# Side-chain changes in a minibinder against MraZ

An arginine on a helix of MraZ, a transcriptional regulator from Actinomycetota, met three residues of the starting minibinder at once: a glutamate, an aspartate and a phenylalanine. Beside it lay a nonpolar patch, covered by the second of the binder's two helices. All structures and outcomes here were computed rather than measured, so each verdict on binding is a prediction drawn from scoring a modeled interface.

Target sequence: MARFVGNFEHTLDEKGRLILPSAFRPKLAEGAFITPLDHCLAILPAEEFDRMADRLESQVAAGGVDVNALRHFASQADEVTPDSQGRVRLLPHLRELGGLDRNVIVTGALRRIEIWSPERWNQLGTAGAESLTSAIERGHGLG

Starting binder, 65 residues: SKEQKKLLKKLLKKHEYLKNKYKKLKEEIKKNGSGDPKLILKYVIALVQAFMAEDEIKELLEEMQ

Predicted structure:
């Protein structure tokens, strides 16, 4: 199971490519998906994306979720593999949904990576996924 | 620990907020039909984030035991 921790300031290049932190790159070697979340983007390892897709599919089969939700989850995702320099390209529509410009915050959220604008991170992001990541890191250090 | 219990409370509140959010969005989709792609996207995002919160809660509870 891949685990992502840490918080990094990065910039996108002119083609919208993000150089991933070196610690994150091997964990995405089998492929990854970039998906929109509320206020940010997520990079999911392929296994984690498949788990989420399976959960959505099970909910559709049980009648609790509309099949259109599954369709939208799949259609908004972009499959990526980091290149030889550890870069992934953020498609324009995903950058727009995430409110991303040149400067980004890349943070670990345990099972996933999140990519935030600095503005949204400072307003919305500091208590959420980073709090869980930090608590786990401090628990290891305190233990 | 106290820090783990405080984090658990935050995660439970986040999960409840996300559940209420996607339920409201589901009702809005019923009113407008299934044709508004922005509304459907917000719904699926809230639902997926609720799943993510469930996973985080489960992992934290396992660590607290």

Each design was made from the best one so far, the parent sequence, and its changes were carried forward only if it surpassed that parent.

## 1. E54L+E63Q

E54L+E63Q was about level with the parent sequence by the score and was not kept. Leu54 gave up the binder's salt bridge from that position to target Arg55, while Gln63 only grazed target Arg3. The bridge therefore appeared dispensable, perhaps because binder Asp55 also paired with that arginine.

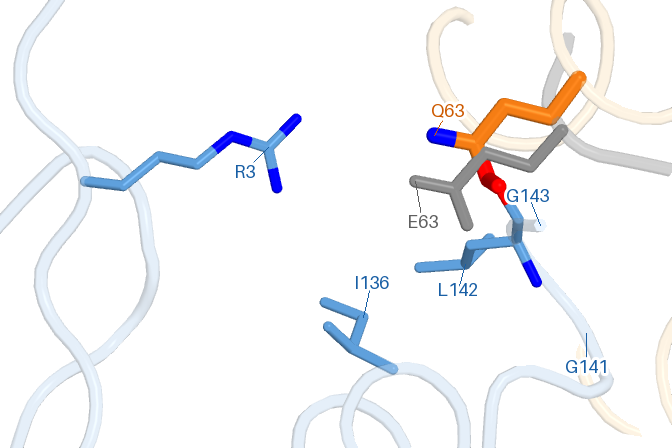
E63Q near target Arg3 and Leu142, with the old side chain gray, the new one orange and target residues blue. Only one of the repeated predictions is pictured each time, with dashes for its possible hydrogen bonds; some don't hold up in repeat predictions, and the text doesn't count them.

## 2. Q49R+F51M+D55L

The calculation strongly disfavored Q49R+F51M+D55L and found no reliable placement for the binder. In the parent, Gln49 hydrogen-bonded to the backbone of target Asp38, Phe51 lay against target Met52, Arg55 and Leu56, and Asp55 paired with target Arg51 and Arg55. Losing both ring and charge probably weakened the fit around target Arg55.

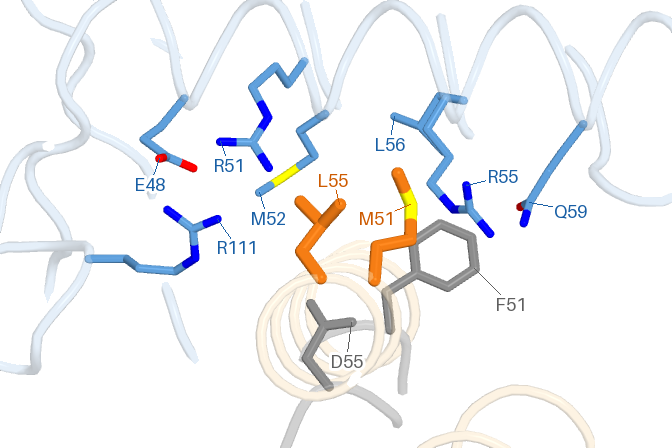
F51M+D55L with target Arg51, Met52, Arg55 and Leu56.

## 3. K26D+I45F+E56R

K26D+I45F+E56R was far inferior by the score, and its pose was uncertain. Binder Lys26 had bonded to the backbone of target Gly64, Ile45 had rested on target Pro36, Leu37 and Asp38, and Glu56 had paired with target Arg112. Phenylalanine may have crowded that loop, and the new arginine may have repelled Arg112.

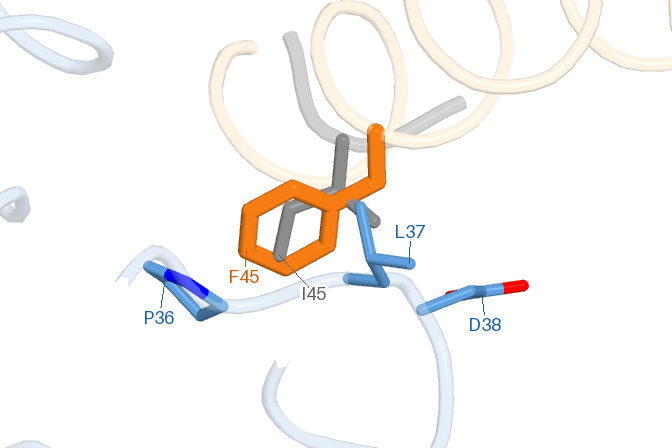
I45F beside target Pro36, Leu37 and Asp38.

## 4. K21N+S34N+M52W

K21N+S34N+M52W was disfavored by the calculation. Binder Trp52 kept methionine's contacts with target Leu37 and Arg112 and added Leu44, while Asn34 in the binder's loop stayed peripheral. However, target Asp38 lost its salt bridge with binder Lys21 and its backbone hydrogen bond with binder Gln49, losses that plausibly outweighed the extra packing.

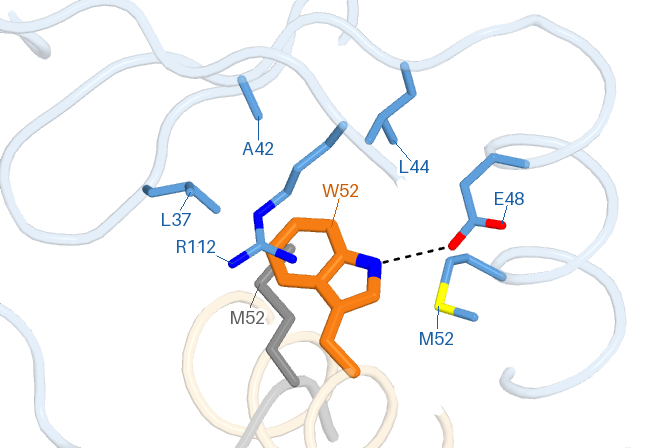
M52W among target Leu37, Leu44 and Arg112.

## 5. I45E+L47K+E54K

By the score, I45E+L47K+E54K was far inferior, and no dependable pose emerged. Binder Ile45 had covered the target loop around Leu37, and Leu47 had touched target Leu56 and Val65. Burying charges against such nonpolar groups is usually costly, and binder Lys54 would also have faced the like charge of target Arg55.

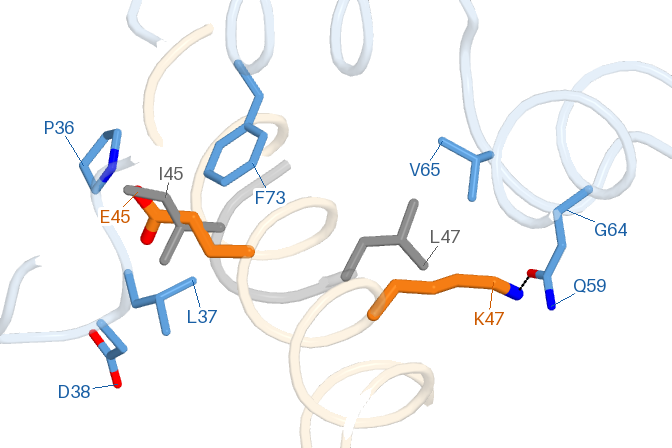
I45E+L47K with target Pro36, Leu37, Asp38, Val65 and Phe73.

## 6. E3I+I45Q+M52Y

The calculation disfavored E3I+I45Q+M52Y. Binder Ile3 reached target Leu142, and Tyr52 hydrogen-bonded to target Glu48 but left Leu37. Binder Gln45 retained only target Leu37 of isoleucine's partners, and Phe51 lost its backbone bond to target Arg55. The new contacts apparently did not repay the thinner nonpolar cover on the target loop.

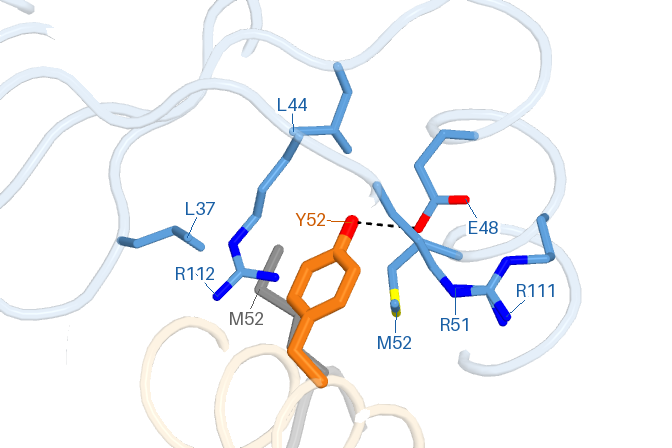
M52Y with target Leu37, Glu48, Met52, Arg111 and Arg112.

## 7. D55P+E63K

D55P+E63K was heavily disfavored by the calculation, leaving the binder's placement unresolved. Binder Glu63 had made no lasting contact, whereas Asp55 had bridged target Arg51 and Arg55. Proline was the likelier cause, since it removed that charge and tends to disrupt helices.

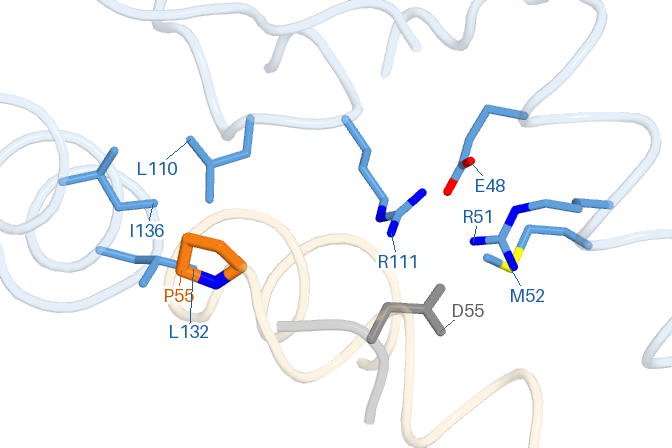
D55P laid onto the parent's pose, near target Glu48, Arg51 and Arg111.

## 8. Y43R+D55G+E63D

Y43R+D55G+E63D proved inferior by the score. Binder Arg43 only brushed target Ala69, where tyrosine had packed, and Asp63 had no steady partner. Binder Gly55 escaped the like charge of target Glu48 but surrendered the bridges to target Arg51 and Arg55, suggesting that aspartate's attractions outweighed its repulsion.

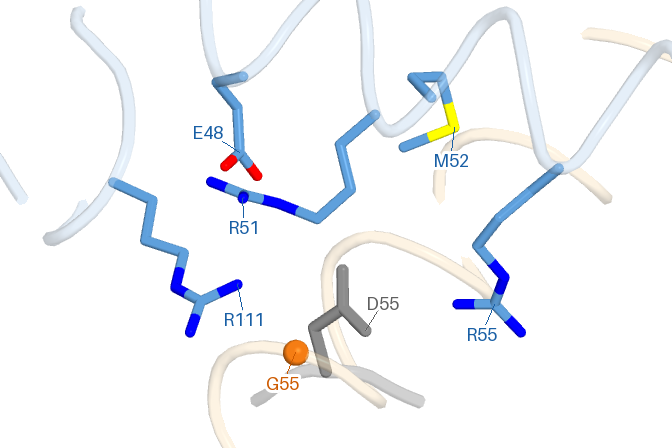
D55G with target Glu48, Arg51, Arg55 and Arg111.

## 9. L47Y+Q49M+E54L

L47Y+Q49M+E54L was disfavored by the calculation. Binder Tyr47 kept leucine's packing and added a hydrogen bond to target Gln59. Binder Met49 still lay against target Leu37 and Asp38 but lacked glutamine's bond to the backbone. Because E54L had been tolerated in design 1, that missing bond or tyrosine's bulk seemed the likelier cost.

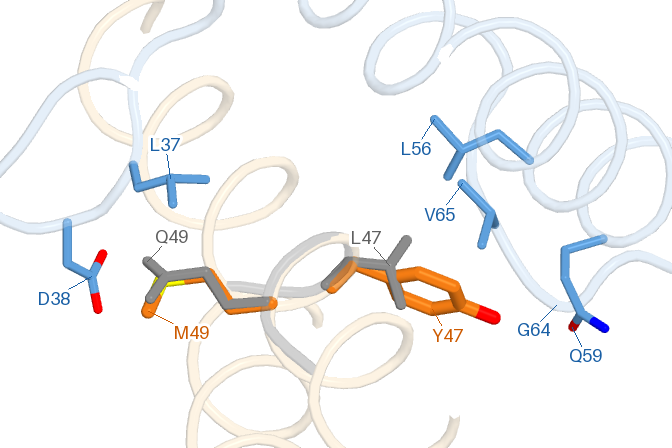
L47Y+Q49M with target Leu37, Asp38, Leu56, Gln59 and Val65.

## 10. K13A+Q49E+E59D

K13A+Q49E+E59D was superior by the score and became the parent sequence. Binder Glu49 preserved glutamine's packing and its bond to the backbone of target Asp38, despite their like charges. Binder Asp59 formed a salt bridge with target Arg111, which the longer glutamate had only skimmed, and Ala13 stayed off the interface. The new bridge was a plausible source of the gain, though no change was tested alone.

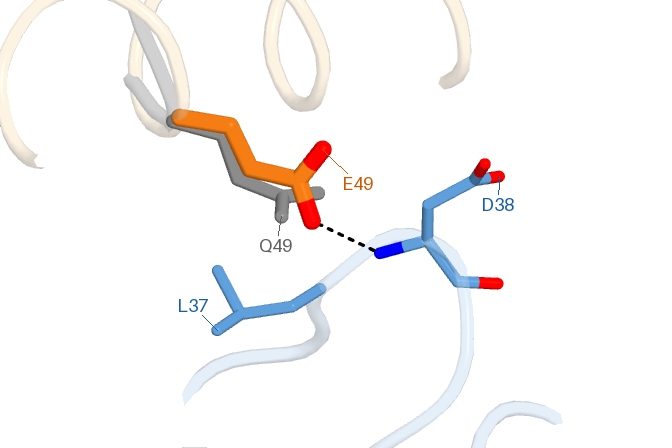
Q49E beside target Leu37 and Asp38.

## 11. K10M+I40L+Y43H

The calculation favored K10M+I40L+Y43H, and all three changes were carried forward. Binder Leu40 kept target Asn68 and exchanged His72 for Ala69, while binder His43 shifted from target Ala69 to Val65. Binder Met10 made only a glancing contact. The unchanged binder Leu41 gained target His72 and Phe73, so this end of the helix may have settled more closely.

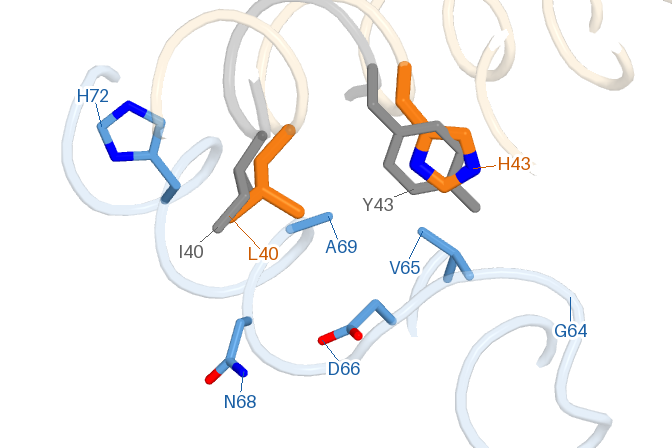
I40L+Y43H with target Val65, Asn68, Ala69 and His72.

## 12. L41F+L47G

Against the new parent, L41F+L47G was inferior by the score. Binder Phe41 touched target Pro36 and His72 but lost Phe73, Gln76 and Leu97, and binder Gly47 no longer reached target Leu56 or Gln59. The flat ring may have fitted poorly in leucine's place, and glycine may have loosened the helix.

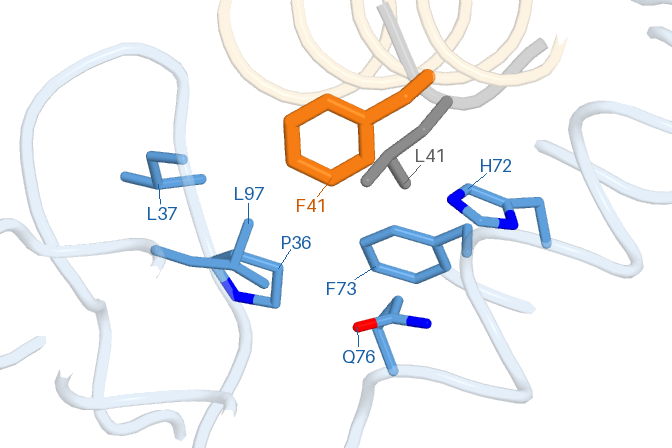
L41F among target Pro36, His72, Phe73, Gln76 and Leu97.

## 13. K14E+F51V

K14E+F51V was strongly disfavored by the calculation. Binder Lys14 had scarcely met the target, which pointed toward position 51, although the charge reversal could have contributed. Binder Val51 still touched target Met52 and Arg55 but fell short of Leu56 and Gln59, which the aromatic ring had spanned. Binder Asp55 also lost its bridge to target Arg51.

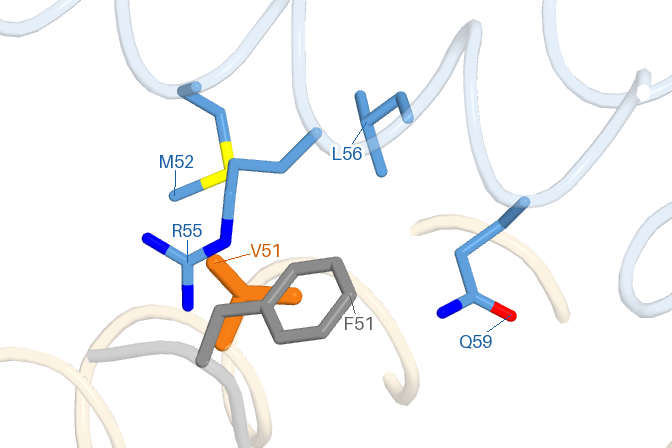
F51V with target Met52, Arg55, Leu56 and Gln59.

## 14. L7R+E49H+E56W

L7R+E49H+E56W came out far inferior by the score. Binder Arg7 had no steady partner, and His49 kept the bond to the backbone of target Asp38. Binder Trp56 packed against target Ala109 and Arg112 and bonded to the Ala109 backbone, but the salt bridge to Arg112 was gone. That loss probably mattered, though the contacts did not fully explain so large a drop.

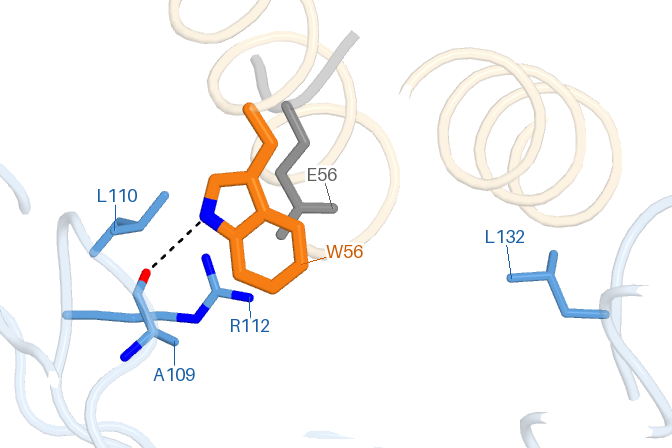
E56W near target Ala109, Leu110 and Arg112.

## 15. K26N+I45V+F51S

The calculation sharply disfavored K26N+I45V+F51S. Binder Asn26 lost target Gly64, and Val45, a carbon shorter than isoleucine, lost target Pro36. Binder Ser51 hydrogen-bonded to target Arg55 but supplied none of phenylalanine's packing. Together with designs 2 and 13, this suggested that the site needed a broad nonpolar ring.

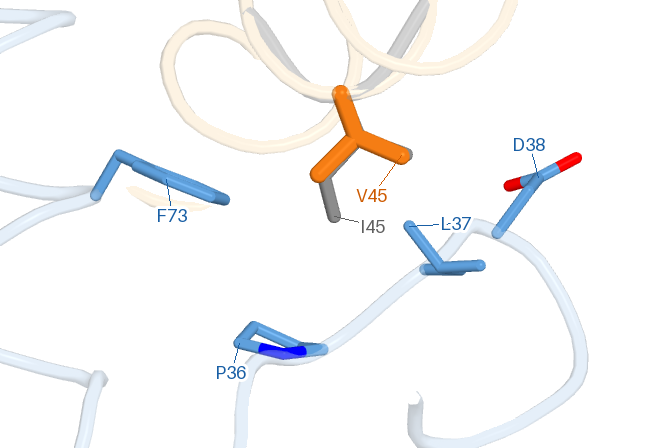
I45V with target Pro36, Leu37, Asp38 and Phe73.

## 16. L18Y+L47A

L18Y+L47A was favored by the calculation and replaced the parent sequence. On the binder's first helix, Tyr18 packed against and hydrogen-bonded to target Asp38, where leucine had made no lasting contact. Binder Ala47 largely withdrew from target Leu56 and Gln59. Tyrosine's reach and hydroxyl group probably supplied the gain, while alanine, unlike glycine, would have supported the helix.

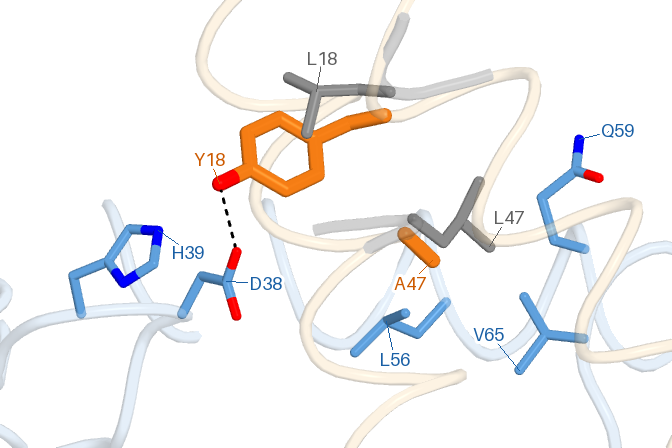
L18Y+L47A with target Asp38, Leu56, Gln59 and Val65.

## 17. L8V+P37L+L41I

By the score, L8V+P37L+L41I was inferior. Binder Val8 lay off the interface, and binder Leu37 gained packing against target His72. Binder Ile41, however, lost target Phe73 and Leu97 and only grazed His72. Branching nearer the backbone apparently kept isoleucine from filling leucine's space.

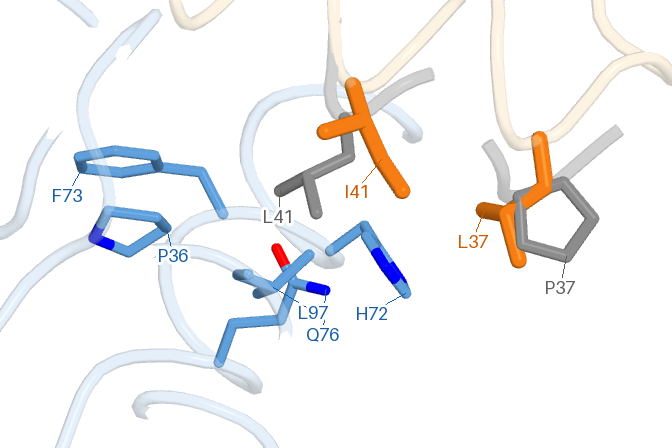
P37L+L41I with target His72, Phe73, Gln76 and Leu97.

## 18. L40R+E56F

L40R+E56F was disfavored by the calculation. Binder Arg40 retained leucine's contacts with target Asn68 and Ala69. Binder Phe56 traded the bridge to target Arg112 for packing against Leu110, and binder Asp55 lost its bridge to target Arg51. As with tryptophan, an aromatic ring seemed a poor substitute for the charge at position 56.

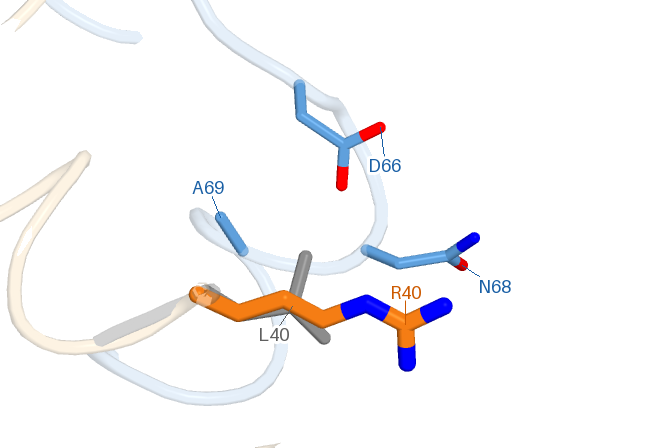
L40R beside target Asp66, Asn68 and Ala69.

## What the target wanted from a binder

Design 16 was the best overall and far superior to the start by the score. It carried K10M+K13A+L18Y+I40L+Y43H+L47A+Q49E+E59D, and its interface was predicted with confidence.

Final sequence: SKEQKKLLKMLLAKHEYYKNKYKKLKEEIKKNGSGDPKLLLKHVIAAVEAFMAEDEIKDLLEEMQ

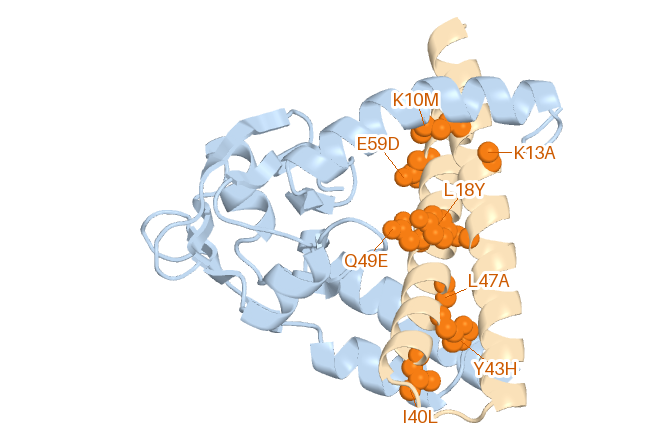
The final complex, with the target pale blue, the binder pale orange and side chains that differ from the start as orange spheres.

The predictions favored a closely fitted nonpolar face on the binder's second helix: Leu41 against target His72, Phe73 and Leu97; Ile45 on the target loop from Pro36 to Asp38; and Phe51 across target Met52, Arg55, Leu56 and Gln59. Binder Val44 and Val48, never varied, completed this face, while alanine sufficed at position 47.

Around that core, the predictions favored acids facing the target's arginines, with binder Asp55 paired to target Arg51 and Arg55, Glu56 to target Arg112, and Asp59 to target Arg111. Target Asp38 was best served by hydrogen bonds from binder Tyr18 and Glu49 and a salt bridge from binder Lys21.

Designs were disfavored when they replaced the binder's ring at 51, reshaped 41 or 45, made 45 polar, put an aromatic residue at 52, removed the acid at 55 or 56, or brought glycine or proline into the second helix. Because changes always came in groups, each of these preferences remained an inference about predicted binding.